# Fitting a nanobody to a YchJ-like protein

How does a binder hold a surface that mixes oily side chains, acidic groups and stretches of loop? Nonpolar patches need close cover, while any polar group that loses its water needs a new partner. Our target poses this problem: it is a YchJ-like middle NTF2-like domain-containing protein from Desulfovibrio, and our binder is a 124-residue nanobody. Every structure and outcome here is computed, so each effect on binding is an informed guess that no experiment has tested.

Target sequence: MTMPDTERIESTPELENTAACPCGSGKSYEECCAPYHEEKCWPQDTLTMLRTRYCAYAVGAWDYLEKTAWQSEDEEPVTAEMLKERSEGIDWLGLSILQSGRDEEEGCDYVDYMAAYVVDGVAREIGEHAYFKTVEDKLYYTGGVPLVREPVRREAPKVGRNDPCPCGSGKKYKKCCGKNA

Starting nanobody: QVQLQESGGGLVQAGESLRLSCAASGGTSSIKYMGWFRQAPGKEREFVASINVESGSTYAMDFVKGRFTISRDNSKNTLYLQMNSLKPEDTAVYYCAAIRRGRSYGSGGQLVYWGQGTQVTVSS

A model of the two together, with the target as the first chain:
């Protein structure tokens, strides 16, 4: 099995281009994420950046992931080979984009998403409040913080309007989470 | 080439149940997972639940856990989604999906095949 076509691990994988795109857009891979992975275009907004990066993990477009991640000079570089190695044994099940906007505290754009995957036969969710920034007119993924999508279950206690807010803010409930609880 | 055909959608009242089916045919031998996605009007398509075809292990996202149950009849190559305690927020087009391994040398390549979708409408 020494086929030359199969030795090439490129930023544009040789996949069935008519297959539906893993990003969940409803379009084929050829019409959706492949142009980005083939560097024919660059994402112009955070949702496109997120979808094309998720798809890159699913199809193995490791060079695309390296190129779209911001590489700070003060940190160890994230390489395509490292991303490929970290992805060993992971099967991606799907992506759910929850919201996007501007994070005023960080001063950058964000996307909240959840993704489901399997590792070692166990299905898990990962959620991220992902950050993005524009450098020299190109958008980059810059990392993020965990997003946990569990509902807060309280002992259904009726919090008095003047009680301390259960979110831990130190404010009265009526002036914080309890505008009309 | 994998072909998926959903059925079982319809109009139901909040609190009621509905069972979706998905018949799979064609080159199904490479399919590793089957699952359900949904897309509400004006929203992104989102993952709901999946089943590992070989092991039978299932997974459902937290927003439907306890209400939706995915299952599969191996002898009929048919995927099911039992949806209980339906809410208006569950109104969406539901898509059956199959996830296959890509070529072995394209490590990480996993392709998704979609059905055409079946509408579920939950009235209050």
């Amino acid at each position: 099995m020494t086929m030359p076509d199969t030795e090439r691990i490129e930023s544009t994988p040789e996949l069935e281009n008519t297959a539906a795109c893993p990003c969940g857009s409803g379009k084929s891979y050829e019409e959706c994420c492949a142009p980005y992975h083939e560097e024919k275009c660059w994402p112009q907004d955070t949702l496109t950046m997120l979808r094309t990066r998720y798809c890159a993990y699913a199809v193995g477009a490791w060079d695309y992931l390296e190129k779209t991640a911001w590489q700070s000079e003060d940190e160890e570089p994230v390489t395509a080979e490292m991303l490929k190695e970290r992805s060993e044994g992971i099967d991606w099940l799907g992506l759910s984009i929850l919201q996007s906007g501007r994070d005023e505290e960080e001063g950058c754009d964000y996307v909240d998403y959840m993704a489901a995957y399997v590792v070692d036969g166990v299905a898990r969710e990962i959620g991220e409040h992902a950050y993005f920034k524009t450098v020299e007119d190109k958008l980059y993924y810059t990392g993020g913080v965990p997003l946990v999508r569990e509902p807060v279950r309280r002992e259904a206690p009726k919090v008095g309007r003047n009680d301390p807010c259960p979110c831990g803010s130190g404010k009265k409930y009526k002036k914080c989470c309890g505008k009309n609880a | 080439q994998v072909q998926l055909q959903e059925s079982g959608g319809g109009l139901v009242q909040a609190g009621e149940s509905l069972r979706l089916s998905c018949a799979a045919s064609g080159g199904t031998s490479s399919i590793k997972y089957m699952g359900w996605f949904r897309q509400a009007p004006g929203k992104e398509r989102e993952f709901v639940a999946s089943i590992n075809v070989e092991s039978g292990s299932t997974y459902a996202m937290d927003f439907v856990k306890g209400r939706f149950t995915i299952s599969r009849d191996n002898s009929k190559n048919t995927l099911y989604l039992q949806m209980n305690s339906l809410k208006p927020e569950d109104t969406a087009v539901y898509y059956c999906a199959a996830i296959r391994r890509g070529r072995s040398y394209g490590s990480g390549g996993q392709l998704v095949y979609w059905g055409q979708g079946t509408q579920v409408t939950v009235s209050s």

Numbering runs sequentially along each chain, without an antibody numbering scheme. Each mutant is made from the best design so far and compared with it. We begin with a nanobody that cannot be placed reliably on the target.

## The binder's CDR3 loop

Does L111Y, in CDR3, damage the interface?

Result: Yes, predicted binding suffers. Tyrosine offers a broader ring and a hydroxyl, but neither version settles on the target, so contacts cannot explain the difference. We keep leucine.

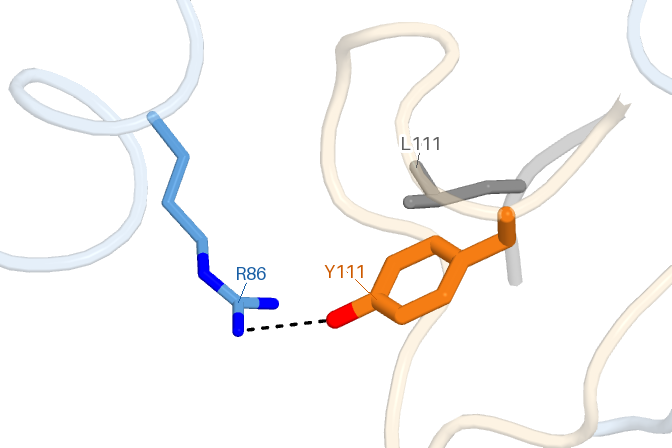
L111Y near target R86, with the old binder laid onto the new pose; in close-ups the old side chain is gray, the new one orange and target residues blue. Dashes in these pictures mark polar contacts in a single prediction; the text goes by what most predictions agree on, which may be fewer bonds.

What does G109W do to recognition of the target?

Result: Predicted recognition suffers. Tryptophan adds bulk and restricts a CDR3 backbone that glycine leaves flexible. With the placement still uncertain, we cannot tell whether either matters. Glycine stays.

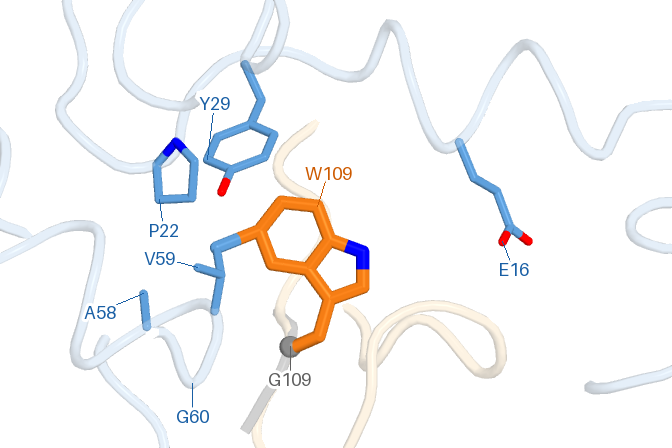
G109W with target E16, P22, Y29, A58, V59 and G60.

Which way does affinity move with R101H?

Result: Upward, in the prediction. The nanobody now finds a credible position, in which its H101 hydrogen-bonds to D91 on a target strand. Arginine could also pair with an acid, so the shorter histidine may simply fit the loop better. We carry R101H forward.

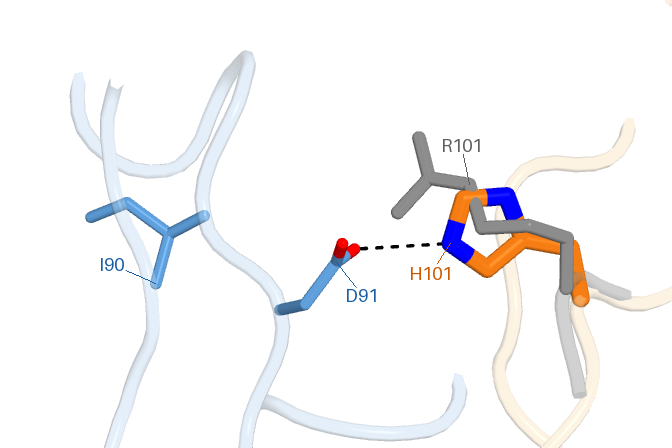
R101H with target I90 and D91.

Does the CDR3 pair G106Y/Y113F harm the interface?

Result: Yes, binding likely suffers. Binder G106 has no lasting contact, while Y113 lies against target T18 and A19. Adding a ring at one position and removing a hydroxyl at the other leaves the placement uncertain. We cannot divide the blame, and we keep neither change.

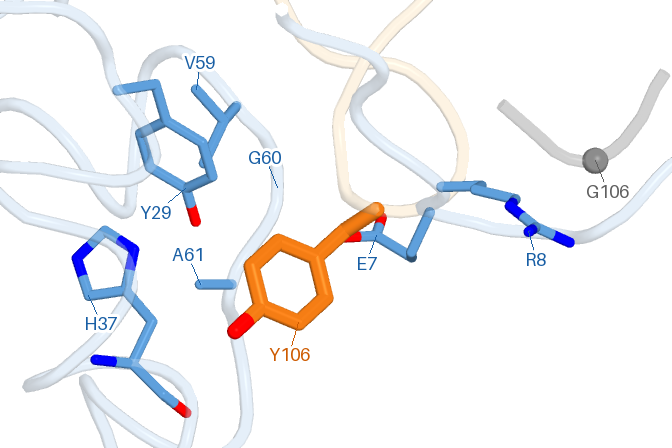
G106Y, with the mutant laid onto the earlier design's pose, among target residues including Y29, H37 and V59.

How does Q110R affect recognition?

Result: Predicted recognition suffers badly. Binder Q110 nestles against target A58, D91 and W92, making a backbone-to-backbone hydrogen bond with A58 and also bonding to the backbone of W92. With arginine, no dependable arrangement remains. A longer, charged group probably fits poorly where the neutral amide sits, despite the nearby acid. Glutamine stays.

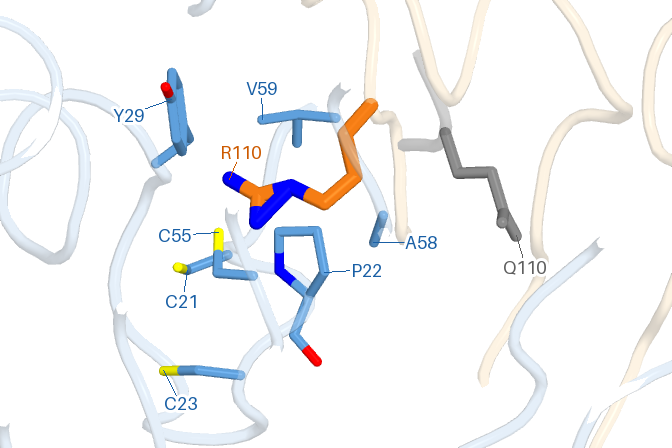
Q110R, with the mutant laid onto the earlier design's pose, near target residues including P22, Y29, A58 and V59.

## CDR1 and both flanks of CDR3

Where does affinity go with Y33R, in CDR1?

Result: Steeply downward, by prediction. Binder Y33 does two jobs: it hydrogen-bonds to target D91 and rests against D91, L93 and V118. The arginine mutant cannot be placed reliably. Arginine might serve the acid, but it is presumably a poor cover for leucine and valine. We keep tyrosine.

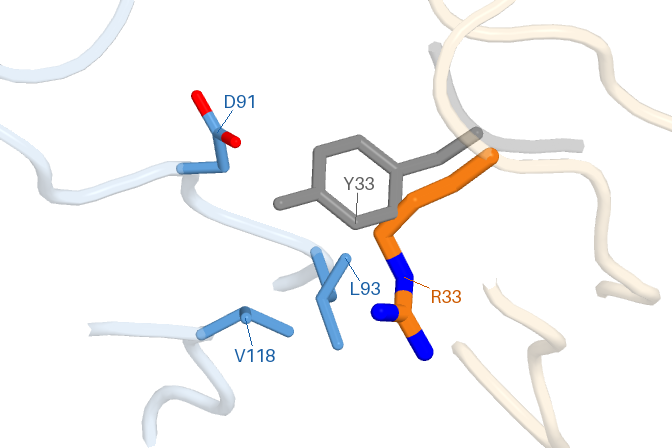
Y33R with target D91, L93 and V118.

Is the interface damaged by S104P/L111N?

Result: Yes, binding likely suffers severely. Neither binder residue holds a consistent contact beforehand, yet the mutant loses its defined position. Proline constrains the backbone and asparagine replaces a nonpolar group with a polar one, so either could disturb CDR3. Both are dropped.

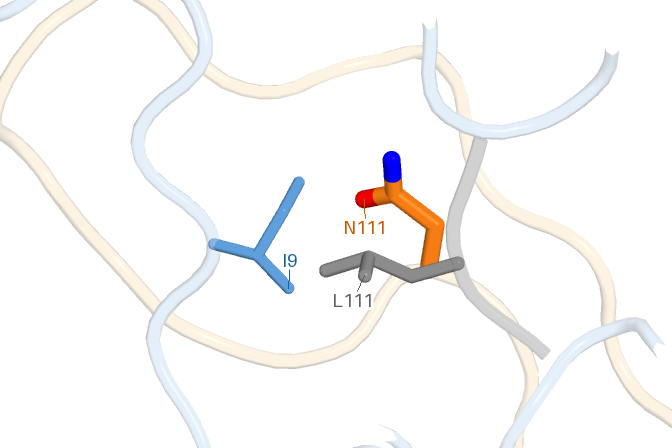
L111N near target I9, with the mutant laid onto the earlier design's pose.

What happens to recognition with V112F?

Result: Predicted recognition looks essentially the same. Valine and phenylalanine both lean on target P22. The mutant loses this position's backbone hydrogen bond with target A20, and binder E46 leaves target S96. The position seems to tolerate a larger nonpolar group without profiting from it, so valine stays.

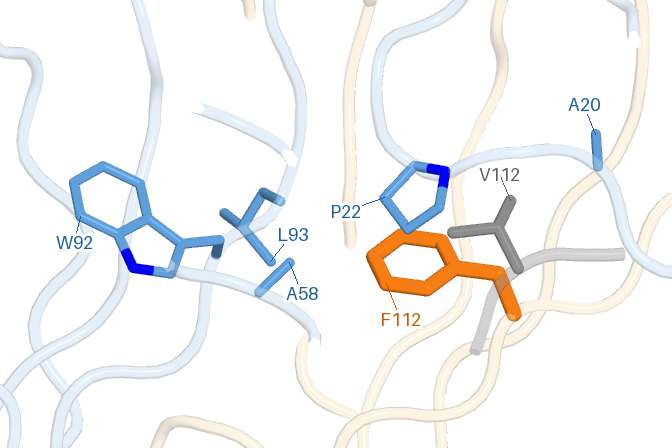
V112F with target A20, P22, A58, W92 and L93.

In which direction does R100Y move affinity?

Result: Upward, as modelled. Neither side chain keeps in touch with the target, but the nanobody repositions, and its G109 gains backbone hydrogen bonds with target A58 and V59. The benefit is plausibly indirect, through the shape of CDR3. We add R100Y to the best design so far.

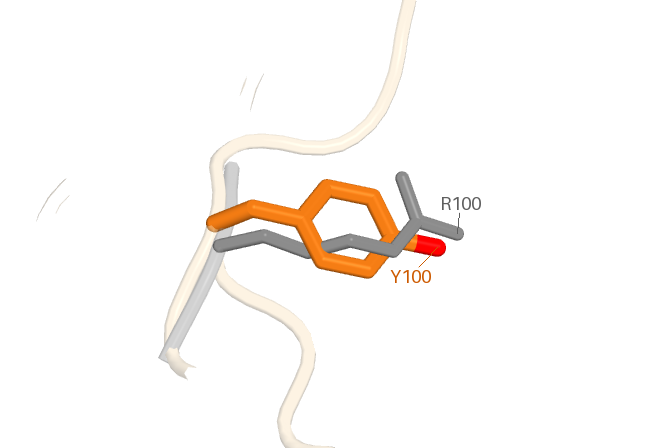
R100Y, with no target residue close enough to be drawn.

## The binder's CDR2

Does S50I hurt the interface?

Result: Yes, predicted binding suffers greatly. Binder S50 only grazes target L93. Isoleucine might seem a natural partner for leucine, but the mutant has no trustworthy placement. There may be too little room for a branched side chain. We keep serine.

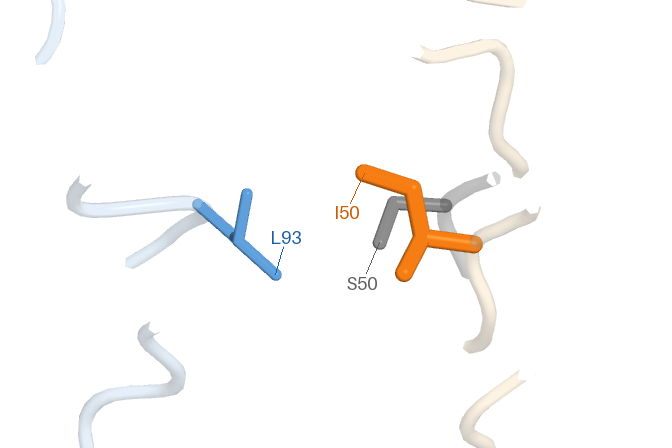
S50I beside target L93.

How well is the target recognised after T58N?

Result: About as well as before, in the prediction. Neither residue makes a persistent contact, so exchanging these small polar groups probably changes little that the target meets. We stay with threonine.

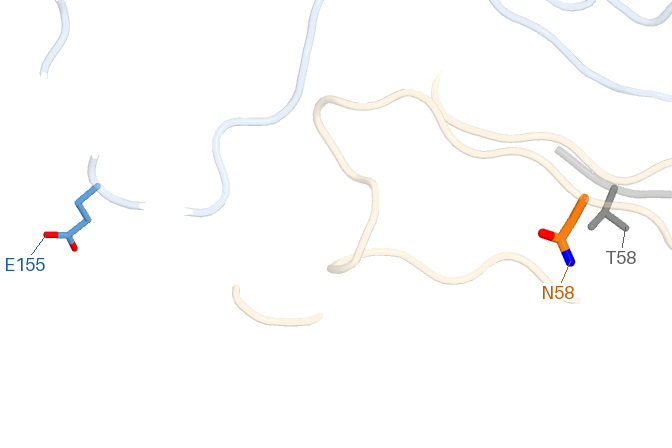
T58N with target E155.

## The middle of CDR3 and its neighbours

Which way does Y105R take affinity?

Result: Upward, according to the prediction. Neither residue has a regular partner at this stage, so direct contacts do not explain the gain. A positive charge may suit this acid-rich target at a distance. We carry Y105R forward.

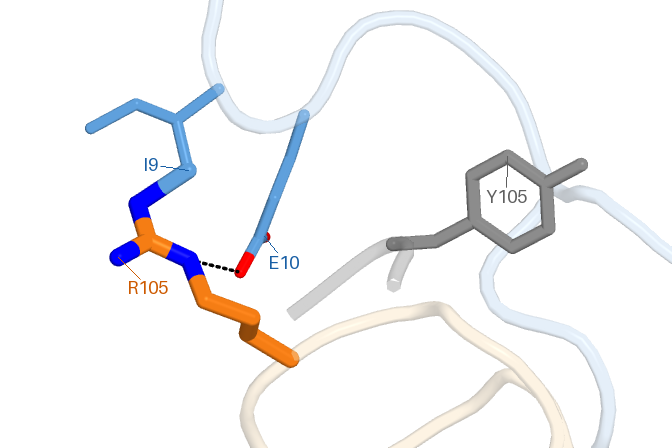
Y105R near target I9 and E10, with the old binder laid onto the new pose.

Does Y100R/L111N weaken the interface?

Result: Yes, binding likely suffers heavily. Binder Y100 still has no stable contact, but L111 now rests on target A19, and the mutant cannot be positioned with confidence. This pair both undoes an earlier gain and makes a nonpolar contact residue polar. L111N has appeared in two losing pairs but never alone, so its role remains a suspicion. We keep neither change.

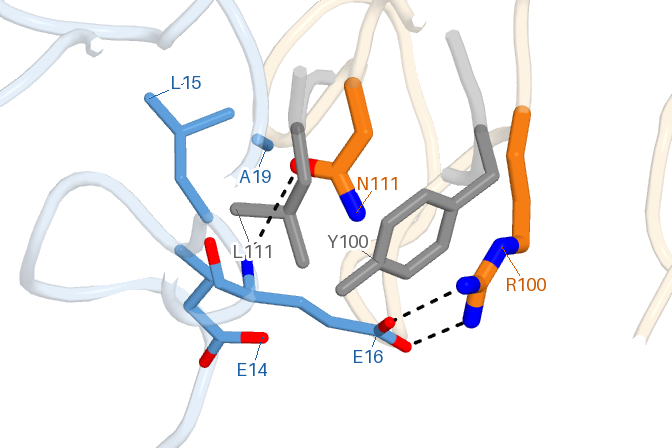
Y100R/L111N with target E14, L15, E16 and A19.

What is the effect of S107G on recognition?

Result: Predicted recognition falls sharply. Binder S107 touches target S87 and hydrogen-bonds to its backbone. Glycine merely skims the area, including target Y57, W62 and S87 through I90, while binder Y113 picks up target N17. Losing the hydrogen bond and loosening the loop could both contribute. Serine stays.

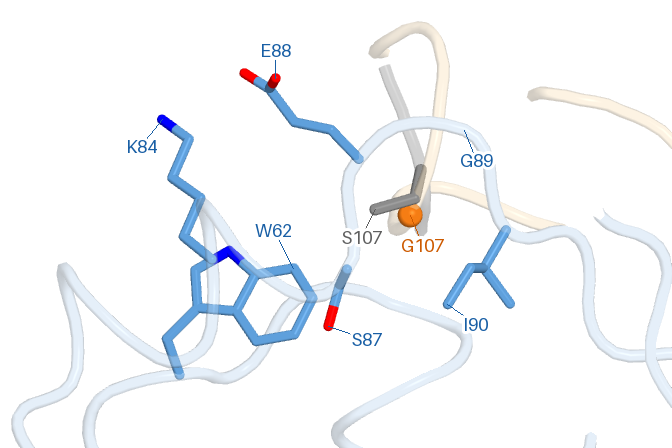
S107G with target W62, K84, S87, E88, G89 and I90.

Where does affinity move with G102A/L111Y?

Result: Strongly upward, in the prediction. Binder G102 has no lasting contact, whereas A102 meets target P13 and L15. Binder L111 rests on target A19, whereas Y111 lies against target L15, P22, Y29 and V59, a largely nonpolar group well suited to a ring.

The nanobody also moves. Its R103 now touches target T12 and hydrogen-bonds to the backbones of T12 and P13. Meanwhile, binder H101 gives up its bond to target D91, and binder S107 leaves target S87.

Recall that L111Y alone lowers predicted binding in the starting design. Its value may depend on A102, on the intervening changes, or on both, so the credit belongs to the pair. We carry both forward.

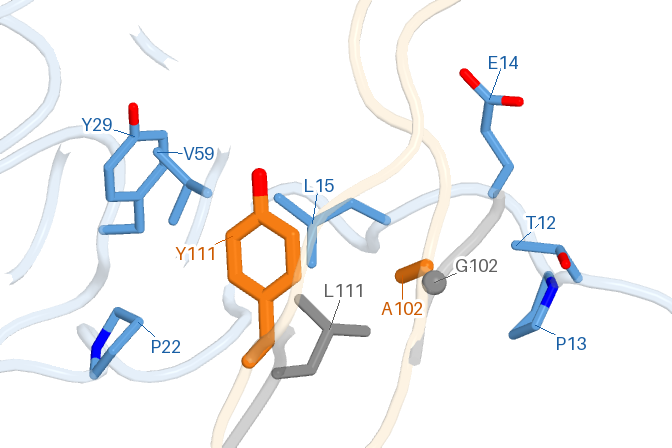
G102A/L111Y with target T12, P13, E14, L15, P22, Y29 and V59.

Does G108T damage the interface?

Result: No, binding likely holds. Binder G108 brushes target V59, and threonine brushes both V59 and T12. There appears to be room for a small side chain, but little for it to grip. We retain glycine.

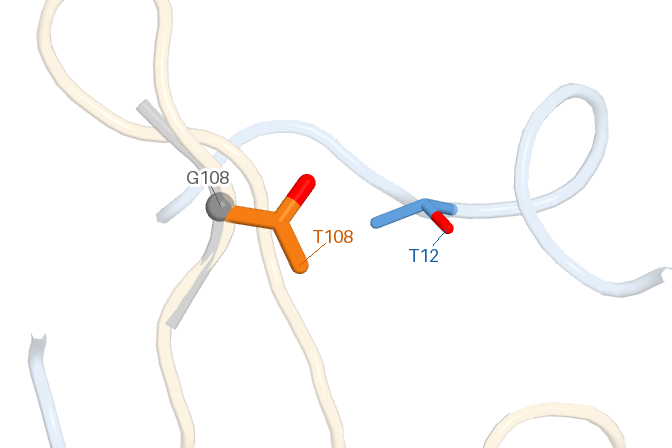
G108T near target T12.

## CDR1 and the target's strands

How does K32S alter recognition?

Result: Predicted recognition suffers badly. Binder K32 lies against target D91 and forms a salt bridge with it, while the short, neutral serine makes no sustained contact.

The nanobody shifts, restoring the bond from its H101 to target D91 and bringing its Y111 against target E16. However, binder E46 loses its hydrogen bond to target S96, binder A102 leaves target L15, and binder R103 loses its bond to the target's T12 backbone. The salt bridge probably helps set the orientation on which these contacts depend. Lysine stays.

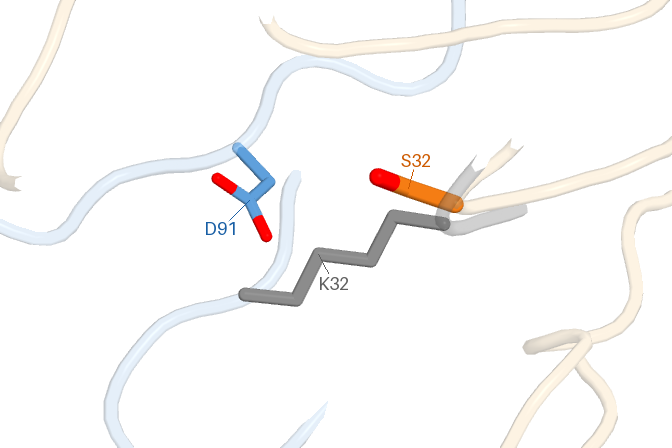
K32S with target D91.

## The whole interface

The best design overall carries R100Y/R101H/G102A/Y105R/L111Y. Its predicted binding is far better than that of the start, and its interface is modelled with confidence.

Final nanobody: QVQLQESGGGLVQAGESLRLSCAASGGTSSIKYMGWFRQAPGKEREFVASINVESGSTYAMDFVKGRFTISRDNSKNTLYLQMNSLKPEDTAVYYCAAIYHARSRGSGGQYVYWGQGTQVTVSS

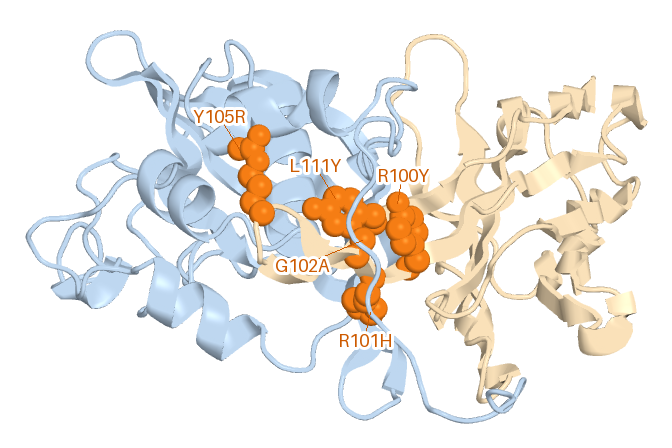
The final complex, with the target pale blue, the binder pale orange and side chains that differ from the start as orange spheres.

So what does this target want? On its strands, the predictions favor a positive partner for D91, supplied by binder K32, and an aromatic hydrogen-bond donor, binder Y33, that also covers target L93 and V118. They favor a neutral amide at binder 110, against target A58 and W92. Towards the target's loop, they favor small A102 together with aromatic Y111, both meeting target L15.

Other modelled contacts broaden the grip. Binder R103 follows the backbone of the target's loop and pairs with target E14, while binder R105 now forms a salt bridge with target E38. The framework contributes too, although no change tests it: binder F47 covers target L93, G94 and A116, and binder E44 pairs with target R51. Binder Y100 and H101 are each favored when introduced, yet make no steady contact in the final complex.

The predictions argue against arginine at binder 33 or 110, isoleucine at 50 and serine at 32. They also disfavor glycine at 107 in the earlier pose, and the pairs containing asparagine at 111. Extra bulk at binder 108 or 112 brings no predicted gain. Above all, they favor judging each side chain in its current surroundings, since the same tyrosine at 111 belongs to both a losing mutant and the best design.